Antibody Fv design against a Bacillus cereus group glycosyltransferase

An asparagine in a loop of the target, a glycosyltransferase from the Bacillus cereus group, sits where both chains of the starting antibody Fv meet it. All structures and binding effects described here are computed, and none is measured.

Target sequence: MITISLCMIVKNEEHTLDRCLQSVKGIPDEIIILDTGSIDRTKEIAKKWTNQVYNFKWIHDFSAARNEAFRHATMDYIFWLEMIF

Starting design: VH: EVQLQESGPSLVKPSQTLSLTCSVTGDSITSGSRSWIRKFPGNKLEYMGYIQSSGSTDYHPSLKSRISITRDTSKNQYYLQLNSVTTEDTATYYCASIALDVWGAGTTVTVSS VL: DIVLTQSPATLSVTPGDSVSLSCRASQSIDDDLHWYQQKSHESPRLLIKYASTLESGIPSRFSGSGSGTDFTLSINSVETEDFGMYFCQQSIDPLYTFGGGTKLEIK

Here is the predicted structure of the unmutated complex.
Amino acid sequence: MITISLCMIVKNEEHTLDRCLQSVKGIPDEIIILDTGSIDRTKEIAKKWTNQVYNFKWIHDFSAARNEAFRHATMDYIFWLEMIF
Amino acid sequence: EVQLQESGPSLVKPSQTLSLTCSVTGDSITSGSRSWIRKFPGNKLEYMGYIQSSGSTDYHPSLKSRISITRDTSKNQYYLQLNSVTTEDTATYYCASIALDVWGAGTTVTVSS
Amino acid sequence: DIVLTQSPATLSVTPGDSVSLSCRASQSIDDDLHWYQQKSHESPRLLIKYASTLESGIPSRFSGSGSGTDFTLSINSVETEDFGMYFCQQSIDPLYTFGGGTKLEIK
């Protein structure tokens, strides 16, 4: 059986994050959310889905953010999403 | 309104397995992570572990060798199993939502001969 | 483990006094710090989330401040129903930890 880690990078997505997670509900075996500096309810919403919500200060380095999110992943495959507006 | 309620034995003998049930109403247990927390005599709180919406778990390092958190989605219940208990496991056990904004009433378990 | 150290262990006050409770983290936890009240024979009750955001239904005499490692819960004009235990909790790590608690008691 193939297992999937959903890794997401988010910032200020309080209006969209829940819908996004609902749309993939049942697919990932693990949900990892990297918050890059939300000032709204994004982290509160994320923490309703998973304990694995990590803070990452954006340093203008996409590879650094992606690598940090992937470091937490423990499943066979990673499904990566970016929710930065 | 989301409600959580713990159930299980109030007395367990040393070396036995403690088994508790959390019954959830007003929300699906697959909508988010669920937690077990205990409060020792002397008012110390310990986060024991969680089960994610996906069913994956993680546990406090001191408990990993003897704890299991499982669920039955058809009953909307999740469970705590703690093996090989000692008197040091005497505590009030709570189930709670992931954000710890909704807690069960708690159930006191005494481990004694 | 992220250790949360609460001080003082006990605060003895008269209703009407204003008080501050301290929570210090062993490493930076940004604003991922929450405050709970627990009265005798009750479950913990969330008061403050994310260091400073008042939970719905909590009286405005409660407030929180701080970030990083040093956090404060303030109660302006303590009422008789406020006596009990107060705990801080961090959520920056998926395996949460709690502070040791502060007992607020009547002088």

Binder residues carry HC or LC for heavy or light chain and are numbered sequentially along each chain. Residues without a prefix are the target's. The asparagine, N51, hydrogen-bonds to HC Y47 and the backbone of LC P94, and rests against HC Y50. On the preceding helix, K43 and K47 pair with light-chain aspartates, and E44 with LC K49. Each round modifies the parent sequence, meaning the best design so far.

Round 1 combines HC Q52→N in CDR-H2 with LC Y96→L in CDR-L3. The glutamine hydrogen-bonds to target T50 and Q52, while the tyrosine only grazes N51. The predicted call is binding greatly weakened relative to the parent sequence. No reliable pose emerges. A shorter amide may fail to reach its partners, but the two effects cannot be separated.

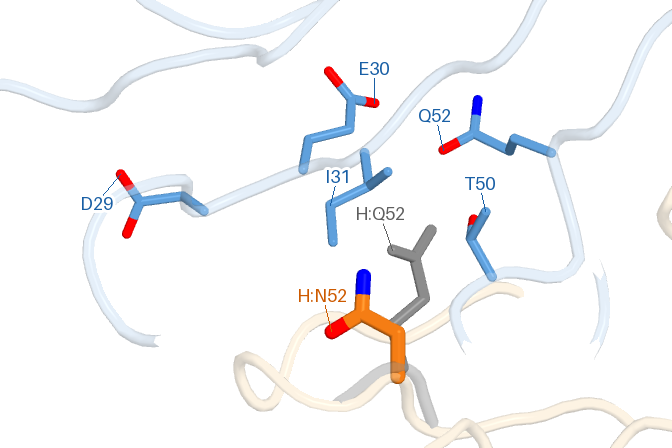
HC Q52→N overlaid on the parent pose near target T50 and Q52, with the old side chain gray, the new one orange and target residues blue. These views use one predicted model apiece and draw its polar contacts as dashes; some don't hold up in repeat predictions, and the text doesn't count them.

Round 2 tries HC S54→N and LC P94→Y. The CDR-H2 serine bonds to the backbone of D29, and the CDR-L3 proline nestles against target N51, Q52 and Y54. Should these replacements be adopted, the target is expected to be held far more weakly. The variant cannot be placed with confidence, perhaps because tyrosine overfills the proline's space.

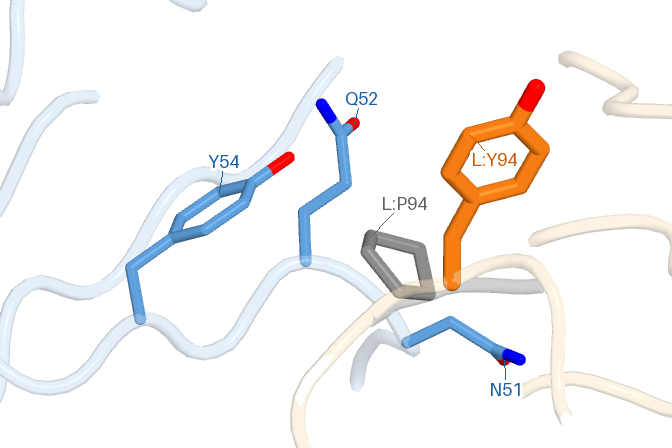
LC P94→Y overlaid on the parent pose beside target N51, Q52 and Y54.

Round 3 makes HC S33→L, LC D32→E and LC P94→G. The CDR-H1 serine bonds to the W49 backbone, the CDR-L1 aspartate forms salt bridges with K43 and K47 and a hydrogen bond with N55, and the proline lies against N51 and its neighbors. If these are applied, predicted binding goes down sharply. The new contacts are uncertain. A lost hydroxyl, a displaced carboxylate or a looser loop could each contribute.

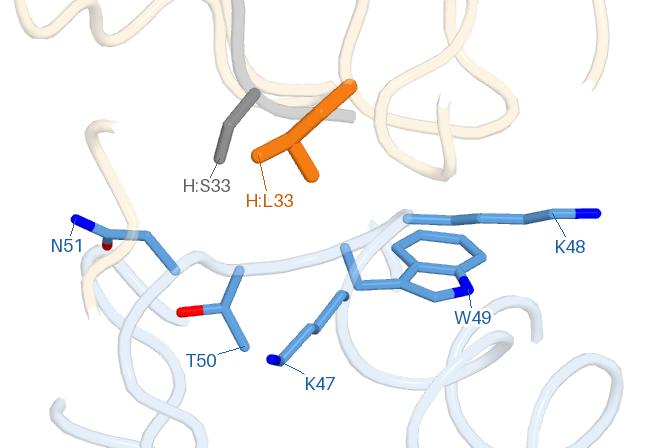
HC S33→L with the target stretch from K47 to N51.

Round 4 brings HC Y50→K, LC D32→N and LC S91→D. The CDR-H2 tyrosine leans on N51, the aspartate pairs with K43 and K47, and the CDR-L3 serine hydrogen-bonds to K47. Given these replacements, the variant is expected to fall far short of the parent sequence. Without a dependable pose, no single cause stands out, though losing either the ring or the existing salt bridges could be costly.

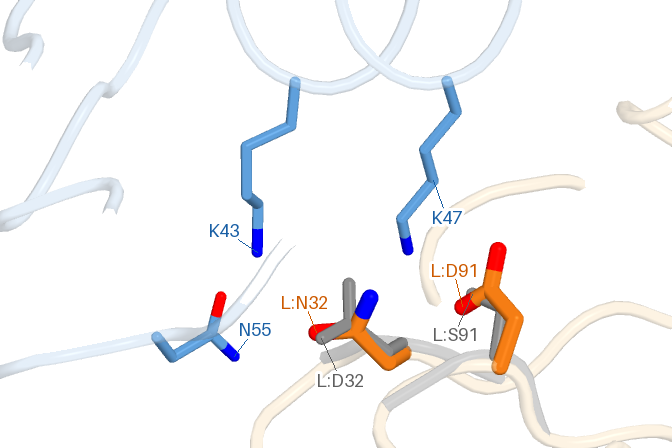
LC S91→D and LC D32→N overlaid on the parent pose near target K43, K47 and N55.

Round 5 tests HC S54→E alone, replacing the serine that touches D29 and bonds to its backbone. Swap in glutamate and the Fv ends up a much weaker binder in the prediction. Its placement is unresolved, but a plausible cause is repulsion between the new carboxylate and the acidic pair D29 and E30.

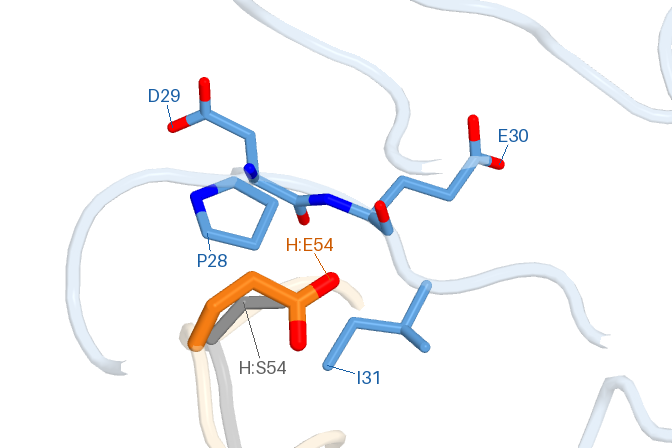
HC S54→E overlaid on the parent pose beside target P28, D29, E30 and I31.

Round 6 pairs HC G32→L with LC D32→Q. The CDR-H1 glycine brushes K48 and W49, and the aspartate engages K43, K47 and N55. The computed call is binding severely weakened, with no trustworthy pose, so the starting design remains the parent sequence. Leucine may crowd the helix, and glutamine cannot form salt bridges. Every replacement of LC D32 has fared badly, though always alongside other changes.

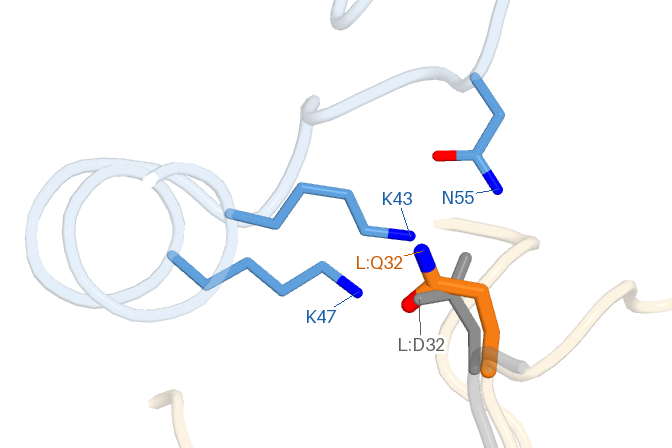
LC D32→Q overlaid on the parent pose near target K43, K47 and N55.

Round 7 makes LC Y50→F and LC S91→D. The CDR-L2 tyrosine rests on E44, and the serine hydrogen-bonds to K47. Should both be adopted, the target is predicted to be held more tightly, and both are carried forward. LC F50 lies against K43, E44 and K47. LC D91 keeps the backbone hydrogen bond to K47 and adds a salt bridge, while LC Y96 settles against N51. Charge pairing and broader ring contact probably help, in unknown shares. The same aspartate appeared in round 4, which points to its companions as the likelier trouble there.

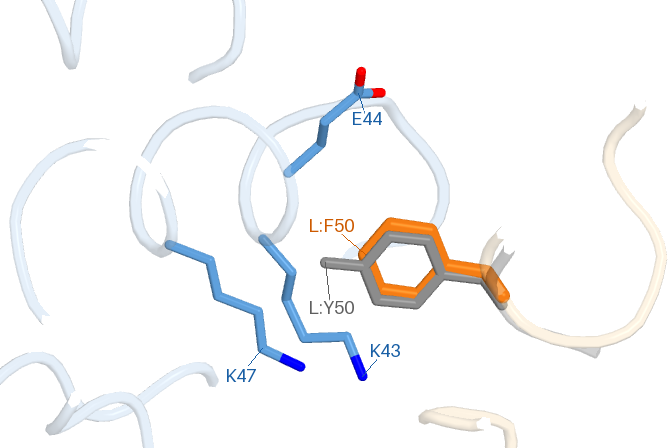
LC Y50→F with target K43, E44 and K47.

Round 8 tries HC T30→E, HC I98→L and LC F50→Y. The CDR-H1 threonine scarcely reaches K25, the CDR-H3 isoleucine contacts K48, T50 and N51, and the phenylalanine covers K43, E44 and K47. If these are applied, modelled binding goes down steeply. No convincing complex forms to show why. Altered branching in CDR-H3 and the restored ring hydroxyl are both possible contributors.

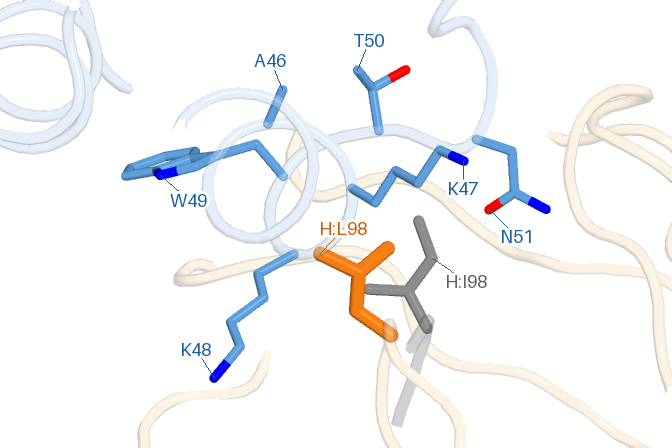
HC I98→L overlaid on the parent pose near target K47, K48, T50 and N51.

Round 9 tests HC S31→Y in CDR-H1, where serine makes only glancing contact with K25 and W49. Given this replacement, the variant is expected to surpass the parent sequence in binding, and it is kept. The tyrosine presses against K25. Its ring likely spans a gap that serine leaves open, using the lysine's hydrocarbon stem as a packing surface.

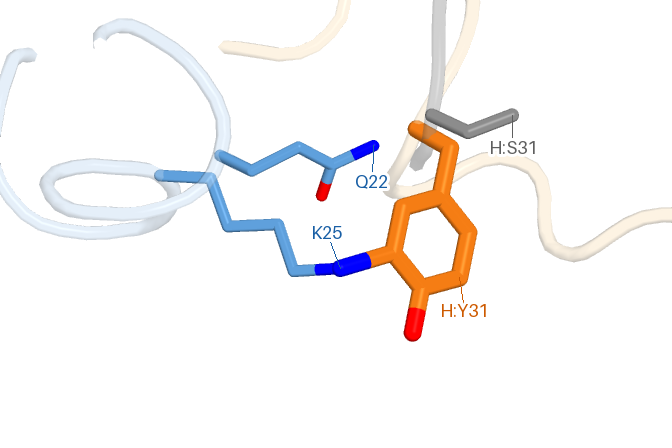
HC S31→Y with target Q22 and K25.

Round 10 makes LC P94→W, replacing the proline that bonds through its backbone to N51 and fits against target Q52 and Y54. Swap in tryptophan and the design ends up a far weaker predicted binder. Its pose is undetermined. Since the change stands alone, it suggests that this spot needs proline's compact shape, its backbone constraint, or both, consistent with the earlier tyrosine and glycine variants.

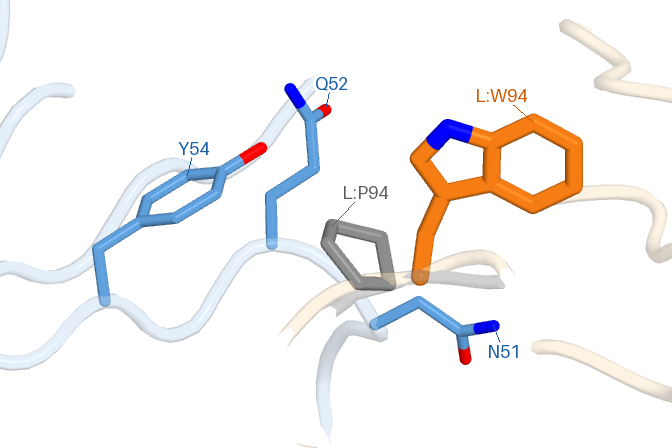
LC P94→W with target N51, Q52 and Y54.

Round 11 combines HC S53→E and HC S54→K in CDR-H2 with LC T53→E in CDR-L2. Of the old residues, only HC S54 has a steady partner, D29. The predicted call is binding improved relative to the parent sequence, and all three are retained. HC E53 touches K25, HC K54 lies along G26 and D29 and bonds to the G26 backbone, and HC Q52 gains a bond to the I31 backbone. Lysine plausibly suits the acidic surroundings where glutamate fared poorly, but cannot take sole credit. LC E53 lands near the like-charged E44, which does not explain a gain.

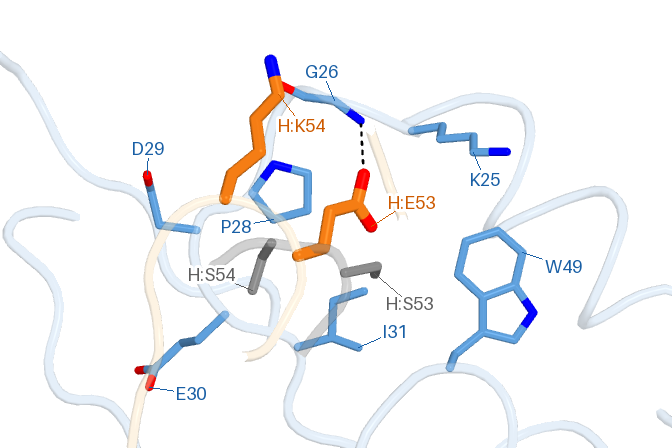
HC S54→K and HC S53→E with target K25, G26, D29 and E30.

Round 12 applies LC P94→W to the updated parent sequence, whose proline still meets target N51, Q52 and Y54. Should it be adopted, the target is expected to be held much more weakly. Again no clear pose results, and the intervening changes apparently do nothing to accommodate the bulky indole.

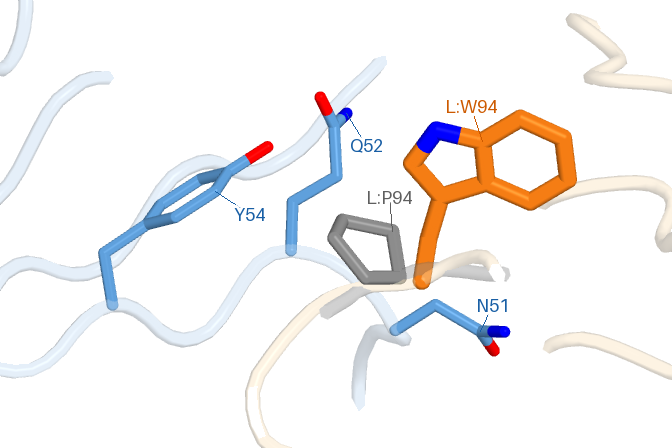
LC P94→W overlaid on the parent pose beside target N51, Q52 and Y54.

Round 13 makes HC Q52→F and HC K54→S. The glutamine contacts E30 and bonds to the I31 backbone, while the lysine engages G26 and D29. If both are applied, computed binding drops a long way. The geometry is uncertain, but phenylalanine cannot reproduce the amide's hydrogen bond, and serine gives up lysine's reach and charge. Either loss could matter.

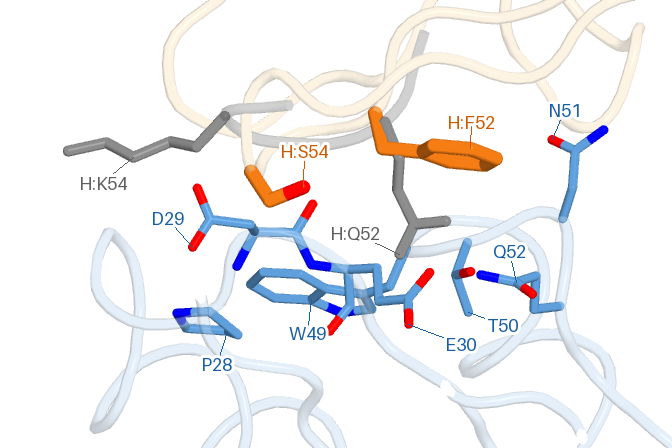
HC Q52→F and HC K54→S overlaid on the parent pose near target D29, E30 and T50.

Round 14 tests HC I98→P, where isoleucine lies across K48, W49, T50 and N51. Given proline, the variant is expected to surpass the parent sequence, and it takes over that role. HC P98 itself contacts only K48, but HC S33 gains hydrogen bonds to the backbone and side chain of N51, and HC A99 meets K47. The bonds from HC Q52 to I31 and from HC K54 to G26 disappear. The benefit seems indirect, with a compact, rigid residue letting its neighbors seat better.

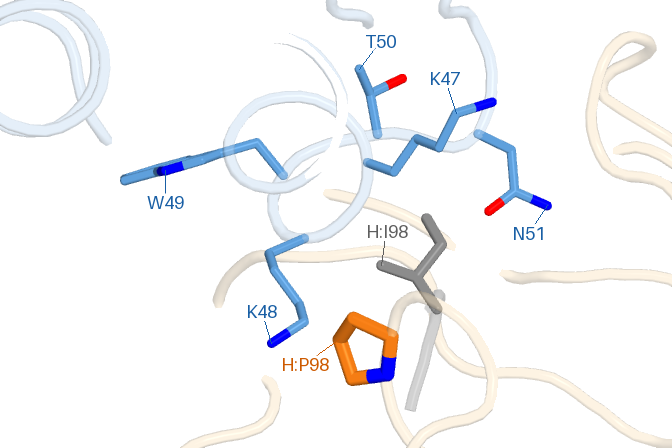
HC I98→P with the target stretch from K47 to N51.

Round 15 pairs HC Y31→S with LC Y96→I. The first tyrosine now rests on K25 and W49, and the second touches and hydrogen-bonds to N51. Swap in both and the Fv is predicted to end up a much weaker binder. The smaller side chains only skim the target, and LC E53 loses a salt bridge it has by now formed with R41. HC K54 regains its bond to G26, apparently too little to offset the missing aromatic contacts.

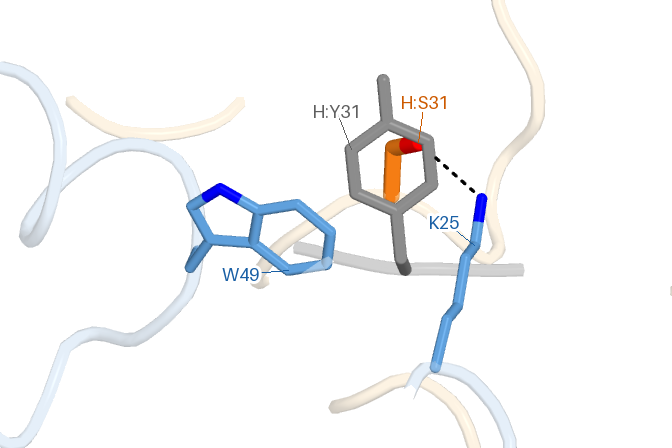
HC Y31→S with target K25 and W49.

Round 16 makes HC T30→A, at a threonine that just brushes K25. The predicted call is binding essentially unchanged, and the parent sequence stays. Alanine has no persistent contact and HC Y31 slips off W49, suggesting that neither the threonine nor that particular ring contact contributes much.

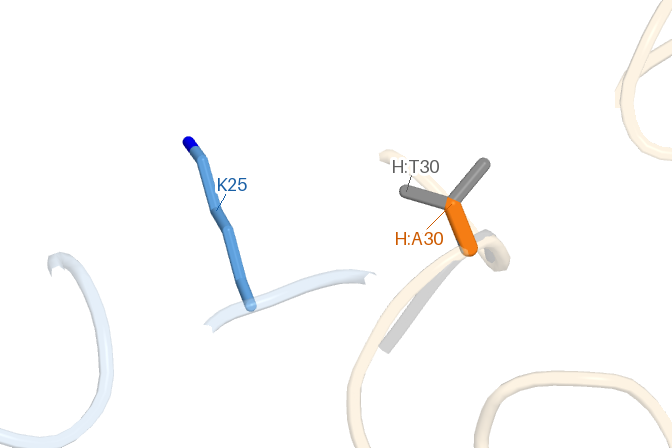
HC T30→A with target K25.

The best design overall comes from round 14 and is predicted to bind far better than the start, with a confidently modelled interface. It carries HC S31→Y, HC S53→E, HC S54→K, HC I98→P, LC Y50→F, LC T53→E and LC S91→D.

Final design: VH: EVQLQESGPSLVKPSQTLSLTCSVTGDSITYGSRSWIRKFPGNKLEYMGYIQEKGSTDYHPSLKSRISITRDTSKNQYYLQLNSVTTEDTATYYCASPALDVWGAGTTVTVSS VL: DIVLTQSPATLSVTPGDSVSLSCRASQSIDDDLHWYQQKSHESPRLLIKFASELESGIPSRFSGSGSGTDFTLSINSVETEDFGMYFCQQDIDPLYTFGGGTKLEIK

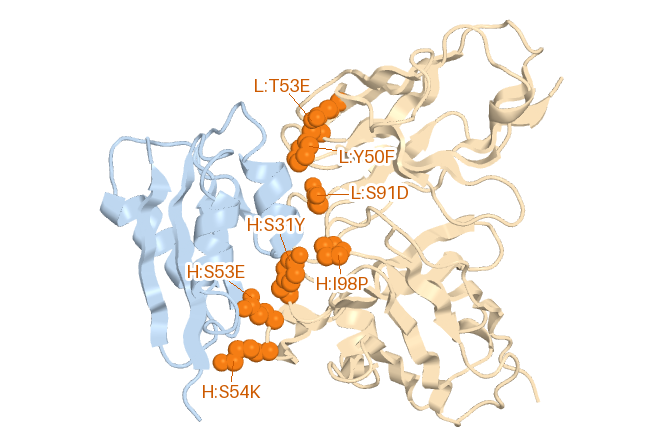
The final complex, with the target pale blue, the binder pale orange and side chains that differ from the start as orange spheres.

The predictions favor a binder that meets the target's basic patch with carboxylates: LC D31 and LC D32 at K43, LC D32 and LC D91 at K47, HC D101 at K48, and LC E53 at R41. LC F50 lies along the helix, and LC K49 pairs with E44. Around N51, the favored design supplies hydroxyls and rings through HC S33, HC Y47, HC Y50 and LC Y96. Toward D29 and E30 it presents lysine at HC 54 and glutamine at HC 52. These assignments rest largely on modelled contacts and grouped replacements.

The preferences isolated by single replacements are tyrosine at HC 31 against K25, and compact prolines at HC 98 and LC 94. The predictions argue against an acid at HC 54 or a bulky ring at LC 94 and, less directly, against disturbing LC D32 or HC Q52, or shrinking HC Y31 and LC Y96 together.